# Side-chain replacements in a nanobody against a staphylococcal GNAT acetyltransferase

The starting design was a 122-residue nanobody modelled with all three of its CDR loops against a largely helical face of a GNAT family acetyltransferase from Staphylococcus. All structures and binding effects described here were computed, and none was measured.

Target sequence: MHFKKATIEDVAIIHKLMMDAFAEYANVKVPSTALLEKEDDIRKSFLHHKEEAIIAYDADKPVGMLRFKINNQALSFHRVSIDSKVQGRGIGKQLLNYLEYHSYQNGITELVCKVRMNVTKNMKFYSDLGYVISDKKILTKPNNQLLELATMTKLLN

Starting nanobody: EVQLVESGGGLVQPGGSLTLSCAASGFTFSNYVMAWYRQAPGKKRELVAGITYVDKLLYMDSVKGRFTISRDNAKNSVYLQMNSLRAEDTAVYYCARWEPSPTNPGEIEHSWGQGTLVTVSS

The predicted pose of the binder on its target:
Amino acid sequence: MHFKKATIEDVAIIHKLMMDAFAEYANVKVPSTALLEKEDDIRKSFLHHKEEAIIAYDADKPVGMLRFKINNQALSFHRVSIDSKVQGRGIGKQLLNYLEYHSYQNGITELVCKVRMNVTKNMKFYSDLGYVISDKKILTKPNNQLLELATMTKLLN
Amino acid sequence: EVQLVESGGGLVQPGGSLTLSCAASGFTFSNYVMAWYRQAPGKKRELVAGITYVDKLLYMDSVKGRFTISRDNAKNSVYLQMNSLRAEDTAVYYCARWEPSPTNPGEIEHSWGQGTLVTVSS
Repeated sequence: MHFKKATIEDVAIIHKLMMDAFAEYANVKVPSTALLEKEDDIRKSFLHHKEEAIIAYDADKPVGMLRFKINNQALSFHRVSIDSKVQGRGIGKQLLNYLEYHSYQNGITELVCKVRMNVTKNMKFYSDLGYVISDKKILTKPNNQLLELATMTKLLN
Repeated sequence: EVQLVESGGGLVQPGGSLTLSCAASGFTFSNYVMAWYRQAPGKKRELVAGITYVDKLLYMDSVKGRFTISRDNAKNSVYLQMNSLRAEDTAVYYCARWEPSPTNPGEIEHSWGQGTLVTVSS
């Protein structure tokens, strides 16, 4: 498994991984705005909003990615995307372990993500990696549906 | 003005098939995620299938393998092929266009059609 910090030339790869993952996950029950993002939106976020990304490769094939921003000593990440054709190989864990290694080398002390609480598979995934719930927020969707969002945090050191 | 017009609903026996069509106008069709929703009497409207502007497909679990969504950008149309129909598929089916919410960032809002009734009955 090979990991690369993305450059602007990787935006098309990031976009494809994101669209494929978010279309194929159980997330379709409450669809994600990831499915609305265009390549140009991602490009603008890299250029103007200090967003970065890490891509996981299996040989020459991109198989996973996440996007993140750093503010002081905290790194918030989102849009974790794993190729469904290679699921069950622990690629998600390897990607998150690399993120921890990368973060530690850059003086980051806190990793943060937001997780939909009704997606118990994702809650378990981050909990097994040492993340804990640090905040909860309830969003009212159109038609009075409720969505519970957890902020999950892992302290480094 | 955004317009979505569904057609192809009707009465069908269990195990039968129907094709729903949605004709779209008033926007650049090829740029948008399009979807089918359904609403049975007394129930909430629920997502059935979606197709993104790059032709990625989304399905709810109960229709995977039975329903197929497709689009034809030249005809500004989205379709739902429904096979192996069951009584629980009885509903009004709505065509929808997804768009970002202008008031609740990170959320999706919809433009809706009028709906077409599908009845699955012996």

Residues are numbered sequentially along each chain, without an antibody scheme. In CDR1, Asn31 and Val33 met target Lys38 and Leu36, respectively. In CDR2, Thr52, Tyr53, Lys56 and Leu58 lay along the target helix spanning His15 to Ala23. In CDR3, Trp98, Pro100 and Ile108 covered a nonpolar patch formed by target Pro31, Leu35 and Leu36, while Glu107 reached target Lys141. Each design was made from, and compared with, the best one so far, called the parent.

## 1. Lys56Asn and Ile108Val

Lys56 formed a salt bridge with target Asp20, close to the like-charged Lys16, and Ile108 rested on target Pro31 and Leu36. With both replaced, the modelled interaction became far weaker, and no reliable pose emerged. Losing the charge pair, shortening the nonpolar side chain, or both could have been responsible.

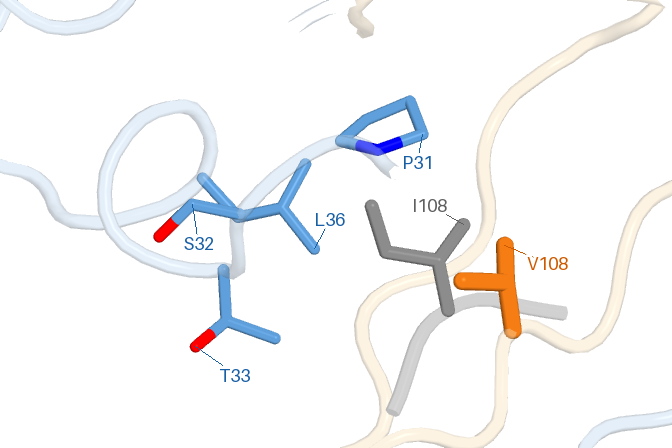
Ile108Val laid onto the parent's pose near target Pro31 and Leu36, with the old side chain gray, the new one orange and target residues blue. Here and below, any dashes link polar atoms that lie close in one sampled model; only those that persist from model to model count as bonds in the text.

## 2. Asn31Leu and Tyr53Phe

Asn31 made a backbone hydrogen bond to target Lys38. Tyr53 lay against target His15, Met19 and Lys38, hydrogen bonding to His15 and the Glu37 backbone. The pair was predicted to be strongly deleterious. The nanobody could not be placed with confidence, but both replacements removed polar groups, which may have suited this partly polar site poorly.

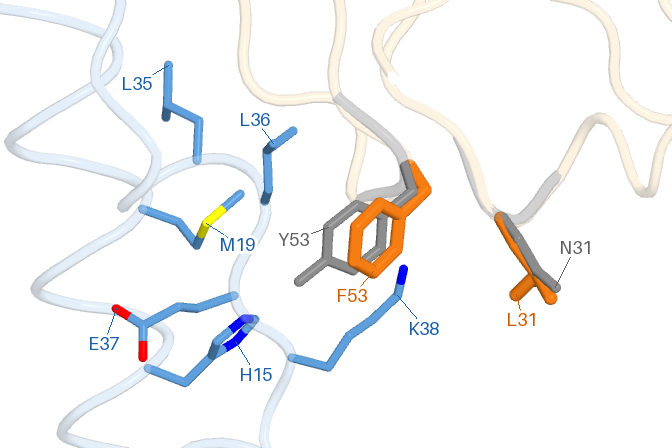
Tyr53Phe and Asn31Leu laid onto the parent's pose, with target His15, Met19, Glu37 and Lys38.

## 3. Gly106Tyr and Glu107Phe

In CDR3, Gly106 only grazed target Thr33, and Glu107 leaned on target Lys141. These replacements were expected to enhance affinity greatly, and the design became the parent.

Tyr106 now covered target Leu139, Leu147 and Leu149, while Phe107 contacted target Val30, Leu139, Thr140, Lys141 and Leu147. Binder Pro105 and Ile108 gained backbone hydrogen bonds to target Thr33 and Lys141, respectively. The rings probably buried a leucine-rich strand surface that had been left uncovered, although their separate shares were not resolved.

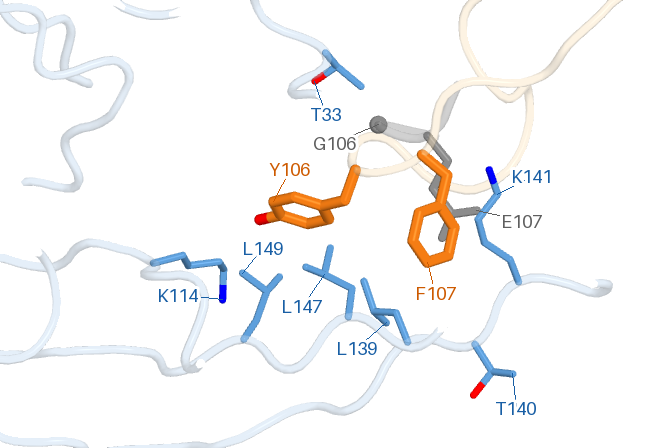
Gly106Tyr and Glu107Phe with target Leu139, Lys141, Leu147 and Leu149.

## 4. Glu99Ile and Tyr106Phe

Glu99 made marginal contact with target Leu36, and Tyr106 sat on the target's strand leucines. The change was predicted to be about neutral, so the parent was retained. Ile99 remained peripheral. Phe106 kept the leucine contacts and added target Lys114, while binder Phe107 lost target Val30. This suggested that the ring at position 106 mattered more than its hydroxyl.

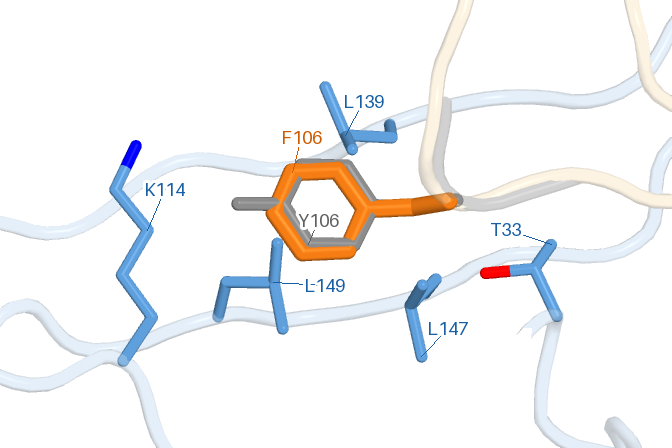
Tyr106Phe beside target Lys114, Leu139, Leu147 and Leu149.

## 5. Val33Trp and Glu99Met

Binder Val33 packed against target Leu36, which Glu99 only brushed. A large loss of affinity was predicted, with no dependable pose. Tryptophan may have been too bulky for the space valine occupied, though an effect of Met99 could not be excluded.

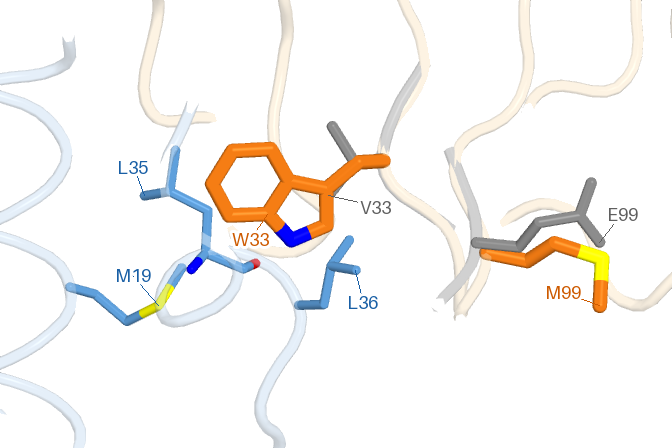
Val33Trp and Glu99Met laid onto the parent's pose near target Met19, Leu35 and Leu36.

## 6. Tyr106Glu

Tyr106 lay across target Leu139, Leu147 and Leu149. Glutamate here made the modelled interaction weaker. It reached the same leucines, and elsewhere the contact with target Ala23 passed from binder Lys56 to Leu58. The likely cost was chemical, since a carboxylate set against leucines sheds water without gaining a polar partner.

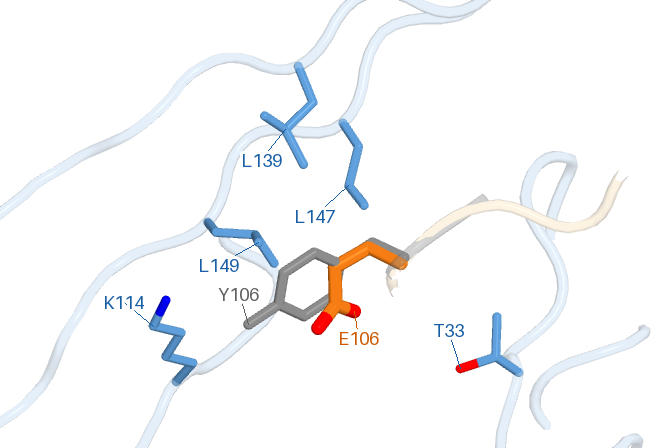
Tyr106Glu with target Leu139, Leu147 and Leu149.

## 7. Phe107Glu and His110Phe

Phe107 nestled among target Val30, Leu139, Thr140, Lys141 and Leu147, whereas His110 scarcely reached Lys141. Replacing both was expected to reduce affinity sharply. No trustworthy pose was obtained. Loss of the well-packed ring at 107 seemed the likelier cause, but the replacements were not separated.

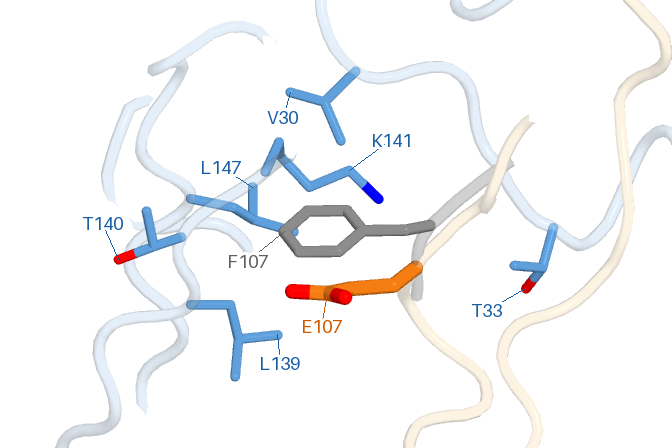
Phe107Glu with target Val30, Leu139, Lys141 and Leu147.

## 8. Val33Ile and Tyr53Glu

Binder Val33 touched target Leu36, and Tyr53 spanned target His15, Met19, Glu37 and Lys38. The modelled interaction grew much weaker, leaving the binding geometry uncertain. Glutamate lacks a ring and cannot ordinarily donate a side-chain hydrogen bond, either of which might have mattered, as might the extra bulk of Ile33.

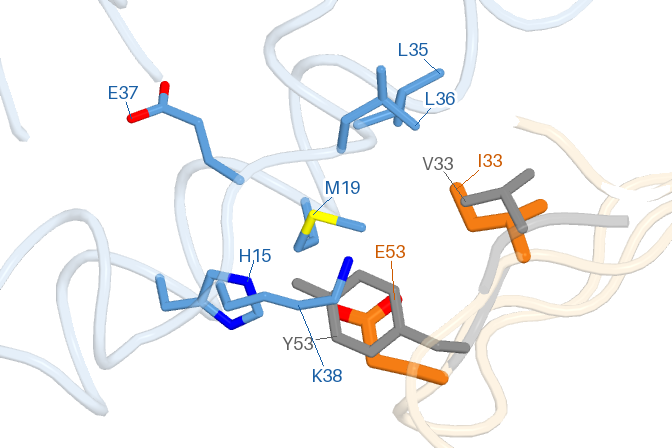
Tyr53Glu and Val33Ile near target His15, Met19, Leu36 and Glu37.

## 9. His110Tyr

His110 sat at the edge of the interface, just within reach of target Lys141. Tyrosine left predicted affinity essentially unchanged and was not carried forward. Its contact with that lysine was equally slight, so neither ring appeared to contribute much.

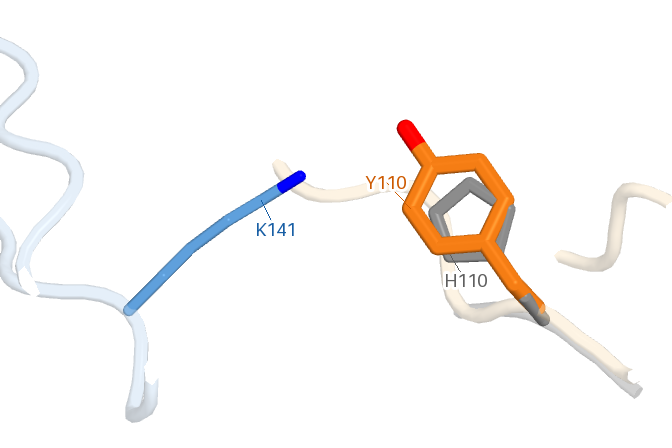
His110Tyr beside target Lys141.

## 10. Tyr53Gly and Lys56Asn

Tyr53 hydrogen bonded to target His15 and the Glu37 backbone, while Lys56 paired with target Asp20 and touched Ala23. This combination was predicted to be highly deleterious and gave no credible pose. Removing a whole side chain together with a salt bridge probably left CDR2 with too little hold on the helix.

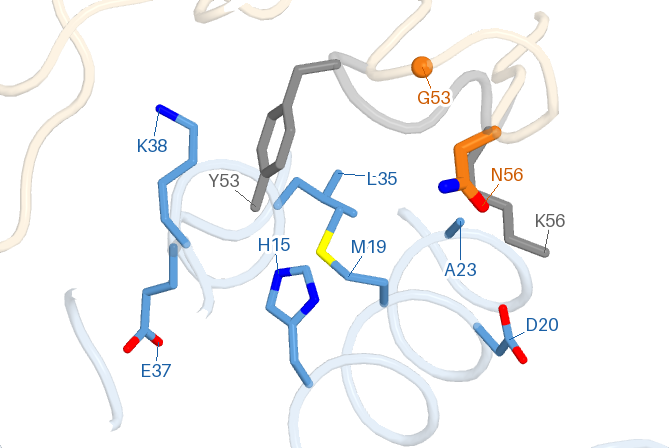
Tyr53Gly and Lys56Asn laid onto the parent's pose, with target His15, Met19, Asp20 and Ala23.

## 11. Asn31Asp and Phe107Glu

Binder Asn31 had a backbone hydrogen bond to target Lys38, and Phe107 lay between target Val30 and the strands. The replacements were expected to reduce affinity. Asp31 preserved the hydrogen bond and Glu107 formed a salt bridge with target Lys141, but the ring's packing disappeared and binder Tyr106 lost target Leu147. The new charge pair apparently did not repay the lost nonpolar contact.

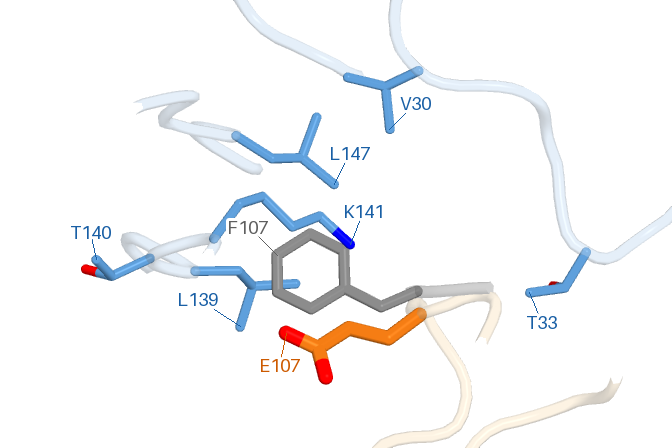
Phe107Glu near target Leu139, Thr140, Lys141 and Leu147.

## 12. Lys56Ile and Phe107Glu

Lys56 bridged to target Asp20, and Phe107 covered the surface around target Leu139 and Lys141. Predicted binding fell steeply when both were replaced. The complex could not be modelled reliably, perhaps because CDR2 and CDR3 each lost a point of attachment.

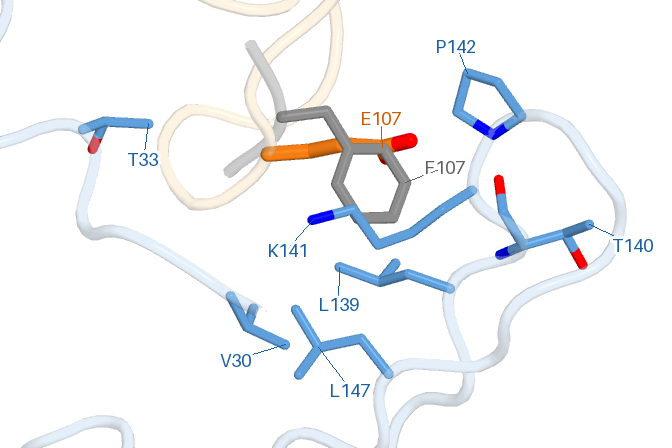
Phe107Glu with target Val30, Leu139, Lys141 and Pro142.

## 13. Tyr53His and Phe107Glu

Tyr53 rested against target His15, Met19 and Lys38, and Phe107 against target Val30 and the strands. The result was a far weaker modelled interaction with no well-defined pose. Every earlier design with Phe107Glu had also fallen behind its parent, so this pairing said little about histidine itself.

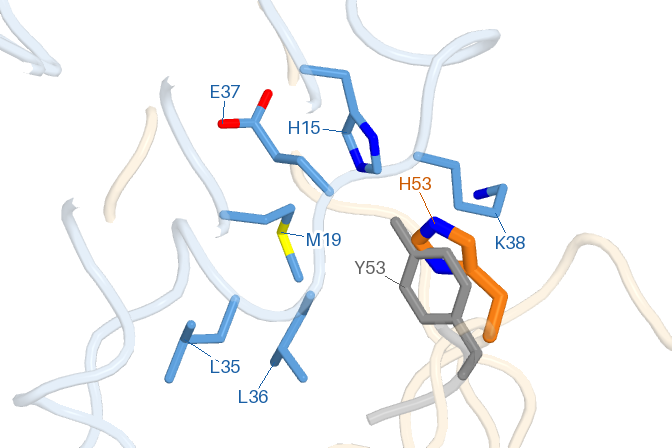
Tyr53His with target His15, Met19, Glu37 and Lys38.

## 14. Asn31Asp and Leu58Ile

Binder Asn31 was linked to target Lys38 by a backbone hydrogen bond, and Leu58 contacted target Ala26 and Leu35. The pair was predicted to be beneficial, and this design became the parent.

Asp31 kept the hydrogen bond, while Ile58 retained target Ala26 but lost Leu35. These contacts did not explain the gain. A negative charge near target Lys38 may have helped, but neither replacement was tested alone.

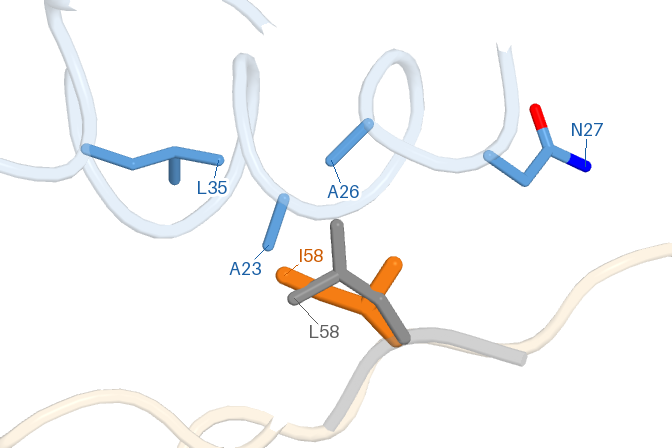
Leu58Ile with target Ala23, Ala26, Asn27 and Leu35.

## 15. Ser101Met

Ser101, in CDR3, had no persistent contact with the target. Methionine was expected to reduce affinity severely. It reached target Lys141, while binder Ile108 lost contact with target Thr33. Such small changes hardly accounted for the effect, and the larger side chain may have disturbed the shape of the loop.

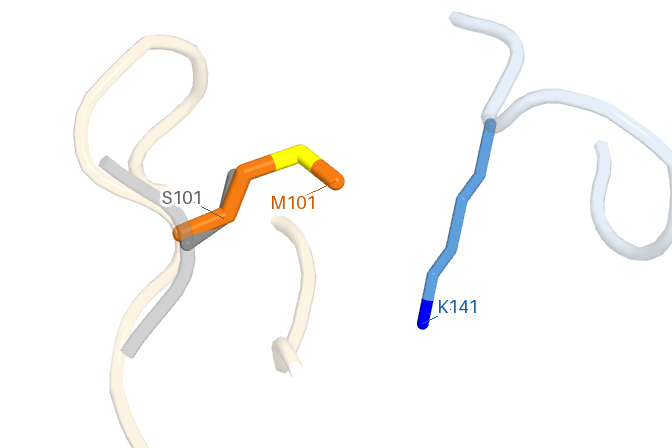
Ser101Met beside target Lys141.

## 16. Lys56Val and Asn104Ser

Lys56 held its salt bridge with target Asp20, and Asn104 skimmed target Leu139. The modelled interaction became much weaker. Val56 made only glancing contact with target Asp20 and Ala23, and Ser104 had no stable partner. The missing salt bridge was the more plausible cause, although Ser104 could also have altered CDR3.

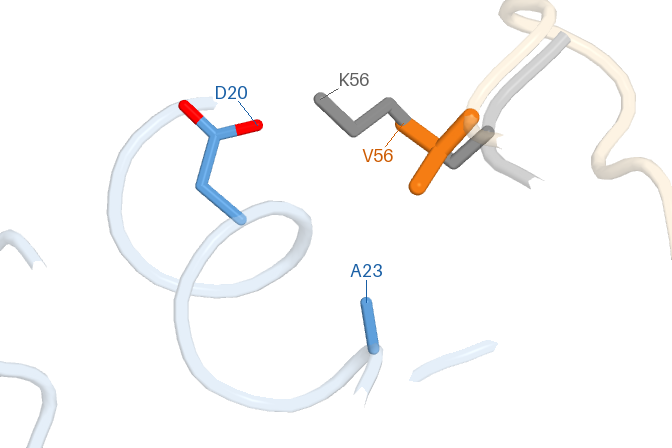
Lys56Val with target Asp20 and Ala23.

## 17. Tyr53His

Tyr53 packed against target His15, Met19 and Lys38, with hydrogen bonds to His15 and the Glu37 backbone. Made alone in this parent, the replacement was expected to enhance affinity, and it was kept.

His53 maintained the bond to the target Glu37 backbone and lay against Leu36 and Lys38, giving up His15 and Met19. Binder Asp31 exchanged its backbone hydrogen bond to target Lys38 for a salt bridge. The smaller polar ring may have allowed that charge pair to form.

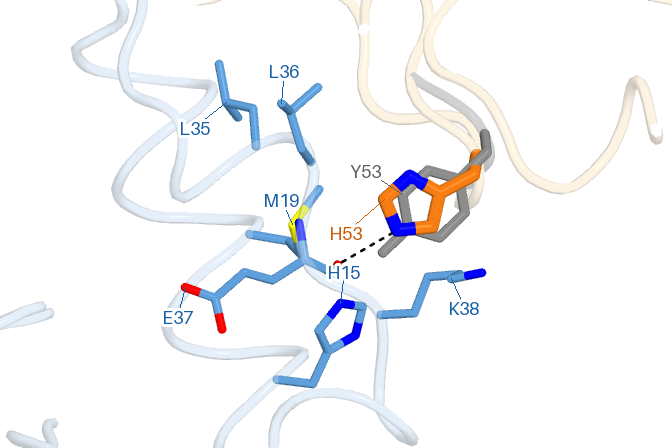
Tyr53His among target His15, Met19, Leu36, Glu37 and Lys38.

## The final design

Design 17 was the best overall, carrying Asn31Asp, Tyr53His, Leu58Ile, Gly106Tyr and Glu107Phe. Its interface was modelled with confidence, and its predicted interaction was far stronger than that of the starting nanobody.

Final sequence: EVQLVESGGGLVQPGGSLTLSCAASGFTFSDYVMAWYRQAPGKKRELVAGITHVDKLIYMDSVKGRFTISRDNAKNSVYLQMNSLRAEDTAVYYCARWEPSPTNPYFIEHSWGQGTLVTVSS

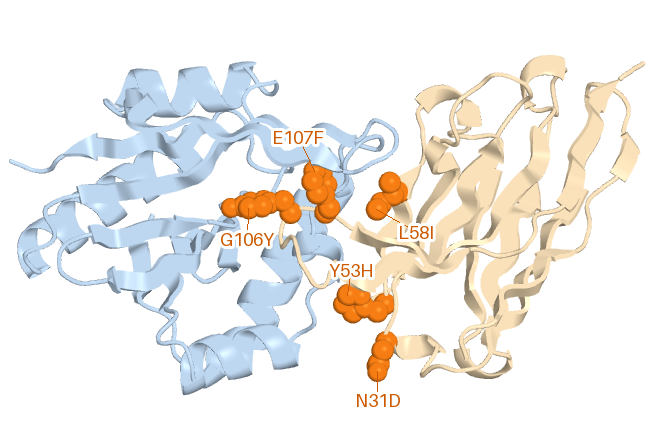
The final complex, with the target pale blue, the binder pale orange and side chains that differ from the start as orange spheres.

## What the target wants from a binder

The predictions most clearly favored aromatic side chains at binder positions 106 and 107, over target Leu139, Leu147, Leu149 and the neighboring Lys141. Either tyrosine or phenylalanine appeared to serve at 106. Binder Val33, Trp98, Pro100 and Ile108 supplied nonpolar cover around target Leu36, though none was varied alone.

On the helical side, the predictions favored complementary charges, with Lys56 facing target Asp20 and Asp31 facing target Lys38. Evidence for both came from paired replacements, as did that for Ile58 beside target Ala23 and Ala26. Position 53 seemed to need a ring capable of hydrogen bonding, with histidine preferred over tyrosine once Asp31 and Ile58 were present.

The predictions argued against glutamate at 106 or 107, even where it made a salt bridge, and against methionine at 101. Less directly, they disfavored removing Lys56, enlarging Val33 or shortening Ile108. Peripheral positions 99 and 110 offered no predicted gain in the designs tried.